Side-chain replacements in an antibody Fv modelled against a Pinisolibacter Hpt domain-containing protein

The target, an Hpt domain-containing protein from Pinisolibacter, had the sequence: MNMIGVERTSGNGSDATTGFAAVGREPAPIDLIHLARQTFGSSDLERDVLTLFVQQGAGLARRIAEAANATERGEIAHRLKGSAFAVGAVRVGRLAQALESATATVEIRGLTTDLAQAVDEVERFVASLLAPAA

The starting Fv had the sequence: VH: EVKLQQSGAELVKPGASVKLSCTASGFSYRYSSMHWVKQRPGQGLEWIGRIYLYFGVTKYDPKFQGKATITVDMYSNIAYLRLTSLTSEDTAVYYCGREDNLDFSFLWGAGTTVTVSS VL: DIELTQSPSSVPVTLGESVSISCRSSTSLPPIFEFNQLYWFLQRPGQSPQLLIYYASDRASGVSDRFSGSGSGTDFTLRISRVEAGDFGVYYCLQQDLKPSTFGSGTKLEIK

The site comprised the target's N-terminal loop and helical segments spanning L45 to R63, R79 to V87 and D120 to L130. Numbering is sequential along each chain; binder residues are labelled VH or VL, and unlabelled residues belong to the target. All structures and effects on binding were computed by structure prediction, and none was measured. Each trial was compared with the parent sequence, meaning the best design up to that point.

In the first trial, the binder bearing VL Q37->M was predicted to perform like the parent sequence. This CDR-L1 glutamine had hydrogen-bonded to Q56, which methionine only grazed. VL Y55 formed a bond to Q56 instead, perhaps offsetting the loss.

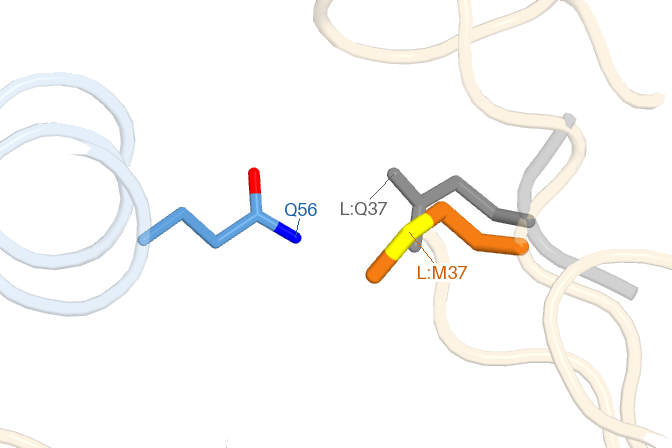
VL Q37->M near Q56, with the old side chain gray, the new one orange and target residues blue. Each close-up shows one of several predicted models, with close polar atoms joined by dashes; some don't hold up in repeat predictions, and the text doesn't count them.

With VH F55->L, in CDR-H2, the binder was expected to bind more avidly. Leucine retained the phenylalanine's contacts with T51, V54, V126 and A127 but no longer reached L130. This largely nonpolar patch may have accommodated the compact branched side chain more easily than the ring. The replacement was carried forward.

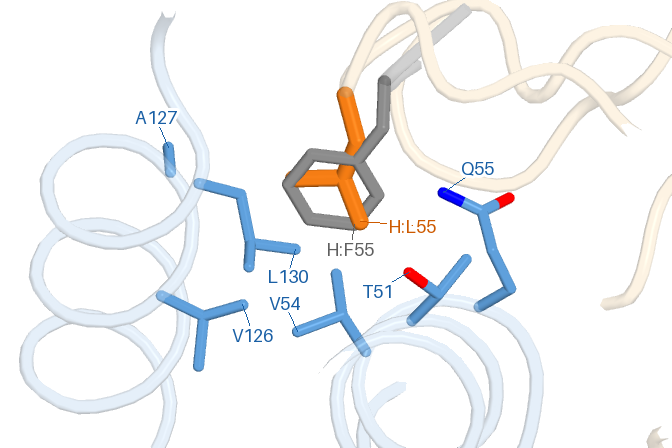
VH F55->L among T51, V54, V126, A127 and L130.

Together, VH R30->G and VH L55->M were predicted to be strongly affinity-reducing. The CDR-H1 arginine had made salt bridges with D120 and E123 and a backbone hydrogen bond to Q55, whereas glycine made no lasting contact. Methionine exchanged V54 for L130. Losing the charge pairs was a plausible cause, although neither replacement was tested alone.

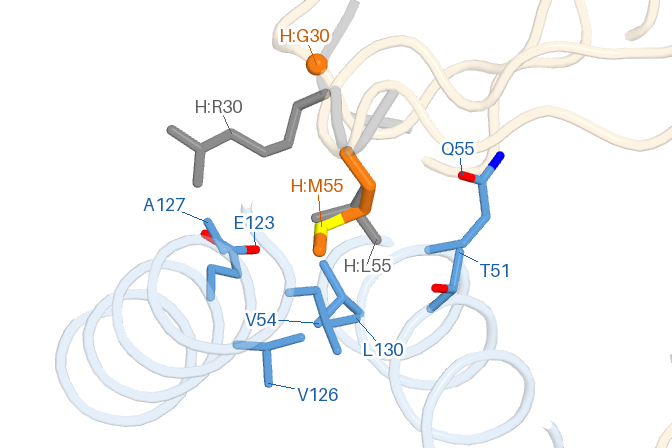
VH R30->G and VH L55->M with V54, Q55, E123 and L130.

The model suggested that VH F104->E, in CDR-H3, had little effect on recognition. Phenylalanine had lain against R63, and glutamate formed a salt bridge with it, while VH N101 lost a hydrogen bond to the Q55 backbone. Arginine can partner either a ring or a carboxylate, which may explain the tolerance.

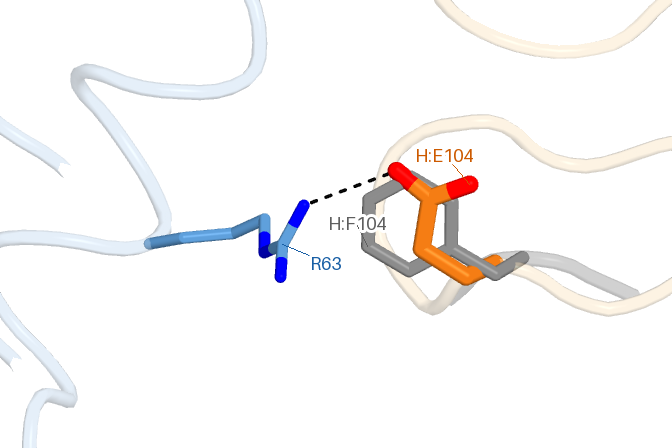
VH F104->E beside R63.

The binder bearing VH Y52->F outperformed the parent sequence in the prediction. Tyrosine had rested on T51 and Q55, and phenylalanine added V54. Removing a hydroxyl that made no hydrogen bond to the target probably let this CDR-H2 ring settle closer to the helix. VH L102 and VH F104 also gained contacts with A58 and G59, respectively, and the replacement was retained.

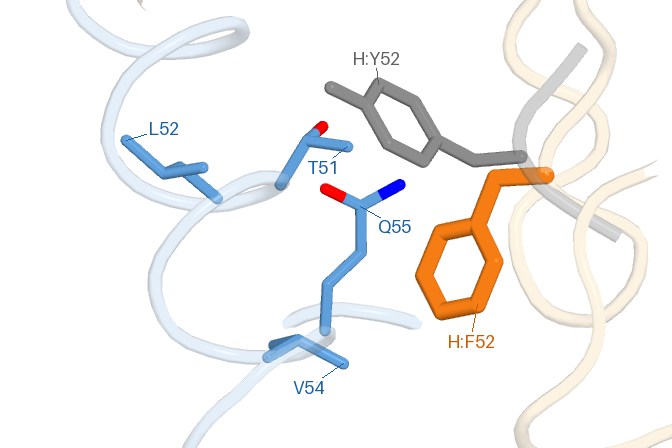
VH Y52->F against T51, V54 and Q55.

With VH V57->D and VL F33->L, tighter binding was predicted. In CDR-L1, VL F33 had contacted the target in the starting model but had no stable contact in the parent sequence. Leucine nestled among I4, V49, L52, F53, S83 and V87, and its backbone hydrogen-bonded to I4 and Q56. The CDR-H2 aspartate kept the valine's contact with T51 but lay near the like-charged D48. Filling the hydrophobic pocket seemed the likelier source of the gain, though the two effects were not separated. Both replacements were carried forward.

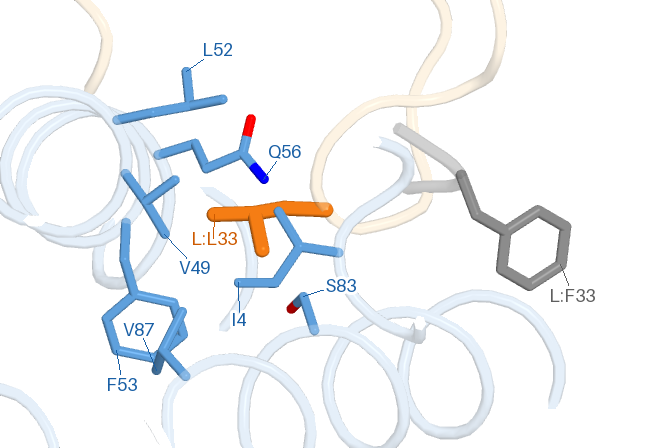
VL F33->L among I4, V49, L52, F53 and V87, with the old binder laid onto the new pose.

The pairing of VH Y31->H and VL L33->M was computed to be roughly affinity-neutral. In CDR-H1, histidine reproduced the tyrosine's contact with A58 and its hydrogen bond to E123. Methionine occupied the same pocket as leucine, though without the backbone bond to Q56. Both apparently preserved the essential chemistry.

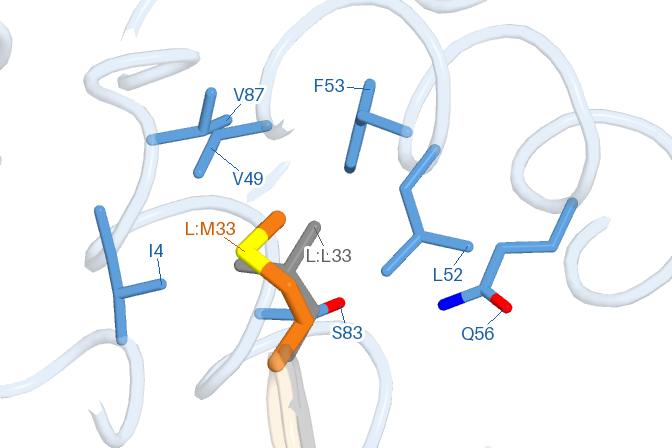
VL L33->M among I4, V49, L52, F53, Q56 and V87.

According to the model, VL L33->G with VL D58->W severely hindered recognition. Glycine vacated the pocket, only brushing G82 and A86, and the neighbouring VL P30 and VL I32 lost their hold on the N-terminal loop. In CDR-L2, tryptophan replaced a salt bridge to R63 with packing against L60, R63, I76 and R79. The emptied pocket offered a likely explanation, but the tryptophan may have contributed.

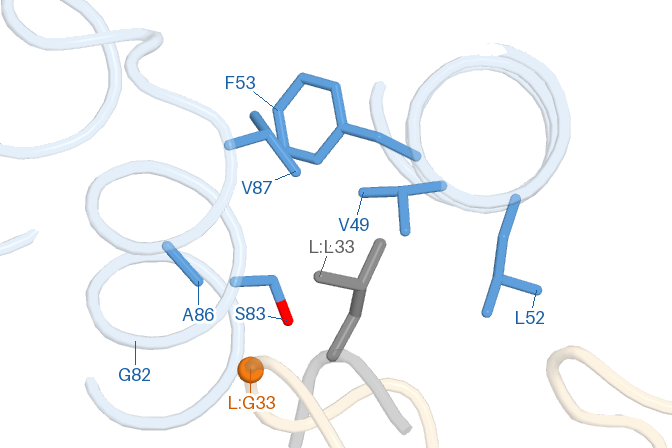
VL L33->G with V49, L52, F53, G82, A86 and V87.

The binder bearing VL Y55->L, in CDR-L2, was predicted to match the parent sequence. The tyrosine's hydrogen bond to Q56 disappeared, and leucine made only glancing contact with Q56 and R79. VL Y39 took up a bond to Q56, suggesting that this residue could be satisfied in several ways.

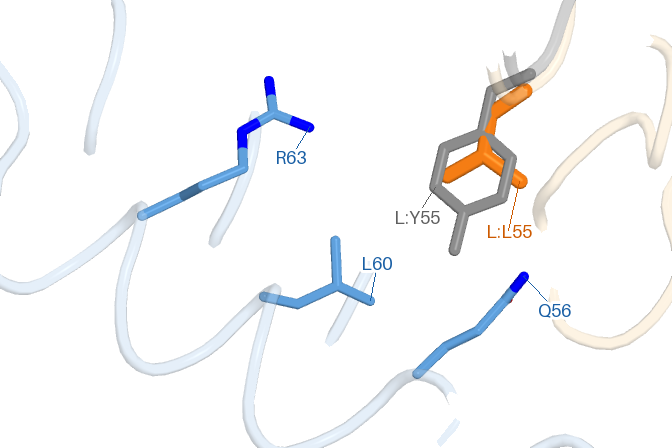
VL Y55->L near Q56, L60 and R63.

With VH Y31->Q, the binder was expected to bind less avidly. Glutamine kept the A58 contact and the hydrogen bond to E123 but no longer packed against E123, and VH L55 lost V54 and V126. Since histidine had been tolerated in an earlier pair, a flat ring seemed to matter here in addition to the hydrogen bond.

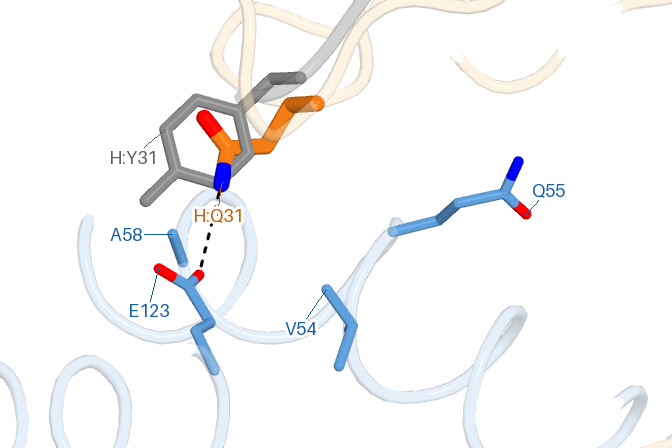
VH Y31->Q with V54, Q55, A58 and E123.

VH L102->S was classed as affinity-reducing in the prediction. This CDR-H3 leucine had covered A58 and R62, whereas serine scarcely reached G59 and R62. The small polar side chain presumably left nonpolar surface on the helix uncovered.

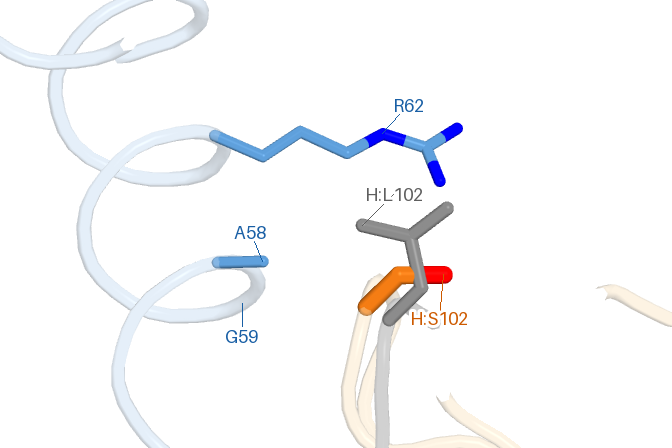
VH L102->S beside A58, G59 and R62.

The model indicated that VL Y55->Q left recognition essentially unchanged. Glutamine preserved the hydrogen bond to Q56 and added one to R79, while bonds from VH S33 to Q55 and from the VL L33 backbone to Q56 were lost. With tyrosine, leucine and glutamine faring alike, the position appeared permissive.

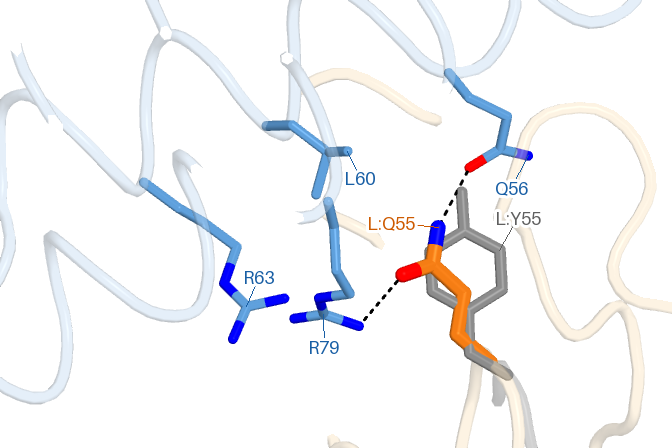
VL Y55->Q with Q56, L60, R63 and R79.

The binder bearing VL E34->Q, in CDR-L1, performed about as well as the parent sequence in the model. Both residues lay against R79, G82 and S83 and made a backbone hydrogen bond with R79. The negative charge therefore seemed dispensable, despite the adjacent arginine.

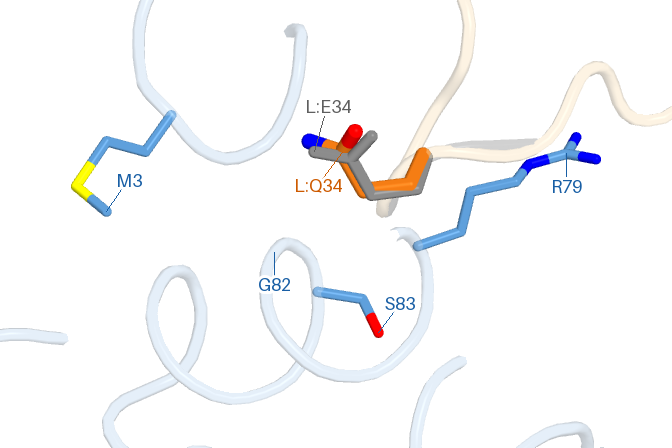
VL E34->Q against R79, G82 and S83.

With VH R50->K and VL P30->L, much weaker binding was predicted. The CDR-H2 arginine had only skimmed Q55 and lysine made no persistent contact, while leucine met M1 just as proline had. These local changes did not explain the size of the loss. VH F52 lost V54 and VH L55 lost T51, so altered loop positioning was possible, but it could not be assigned to either replacement.

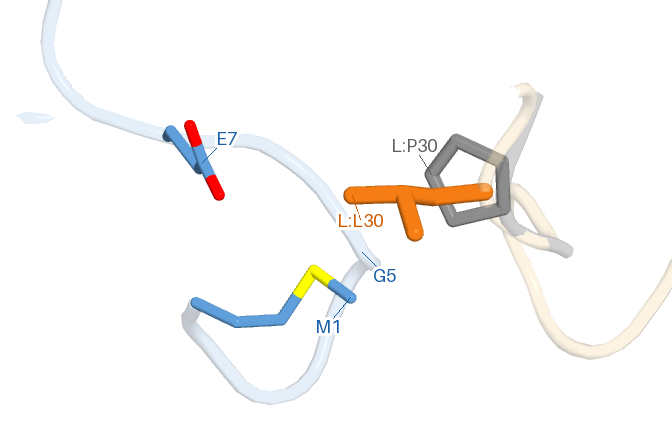
VL P30->L near M1, G5 and E7.

The combination of VH F52->Y and VL D58->E was computed to be affinity-reducing. Restoring the hydroxyl removed the V54 contact, mirroring the earlier trial at that position. The longer glutamate kept the aspartate's charge but not its salt bridge with R63. Either change could have contributed.

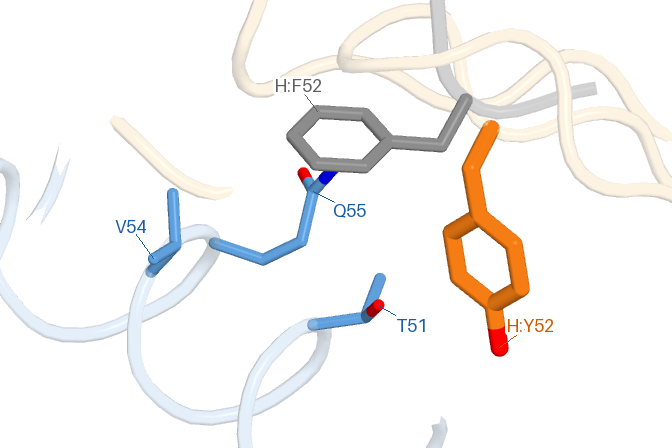
VH F52->Y against T51, V54 and Q55.

The model suggested that VH Y31->H with VH Y54->D hindered recognition. Histidine again retained A58 and E123, and also touched Q55. The CDR-H2 tyrosine had covered V54, E123 and A127, but aspartate made no stable contact. A short acid would be poorly suited to nonpolar surface beside E123, making it the likelier cause, although it was not tested alone.

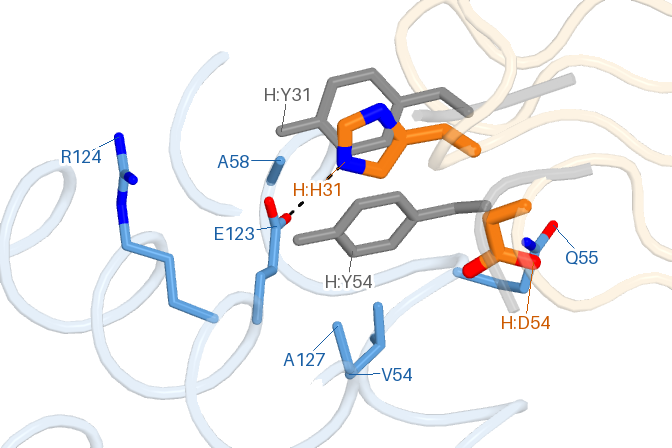
VH Y31->H and VH Y54->D with V54, Q55, A58, E123 and A127.

The best design overall carried VH Y52->F, VH F55->L, VH V57->D and VL F33->L. It was predicted to bind far better than the starting Fv, with a confidently modelled interface, and had the sequence: VH: EVKLQQSGAELVKPGASVKLSCTASGFSYRYSSMHWVKQRPGQGLEWIGRIFLYLGDTKYDPKFQGKATITVDMYSNIAYLRLTSLTSEDTAVYYCGREDNLDFSFLWGAGTTVTVSS VL: DIELTQSPSSVPVTLGESVSISCRSSTSLPPILEFNQLYWFLQRPGQSPQLLIYYASDRASGVSDRFSGSGSGTDFTLRISRVEAGDFGVYYCLQQDLKPSTFGSGTKLEIK

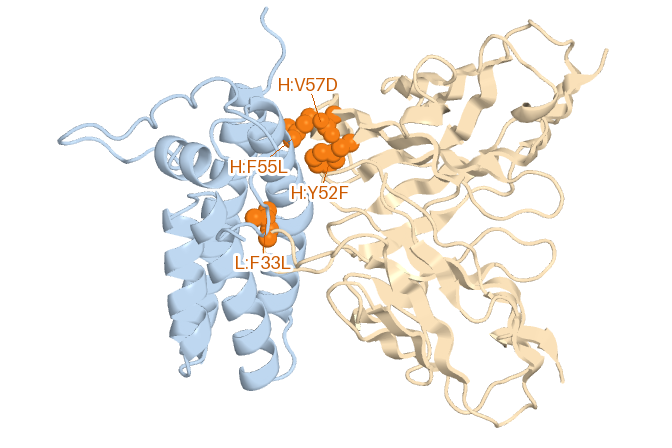
The final complex, with the target pale blue, the binder pale orange and side chains differing from the start as orange spheres.

Taken together, the predictions favoured a binder that covered two hydrophobic regions with moderately sized side chains. The pocket formed by I4, V49, L52, F53 and V87 suited leucine or methionine at VL 33. The surface around T51, V54, V126 and A127 suited phenylalanine at VH 52 and leucine at VH 55, with tyrosine alongside at VH 54. Nearby, the models favoured leucine at VH 102 over A58 and R62, and a hydrogen-bonding ring at VH 31 against E123. On less direct evidence, they supported arginine at VH 30 facing D120 and E123, and aspartate at VL 58 facing R63. VH 104 and VL 34, 37 and 55 tolerated the alternatives tried, and new polar bonds at VH 104 and VL 55 brought no predicted gain. The changes to avoid were a hydroxyl at VH 52, glutamine at VH 31 and serine at VH 102, and, judging only from paired replacements, glycine at VH 30 or VL 33, aspartate at VH 54, and VH R50->K together with VL P30->L.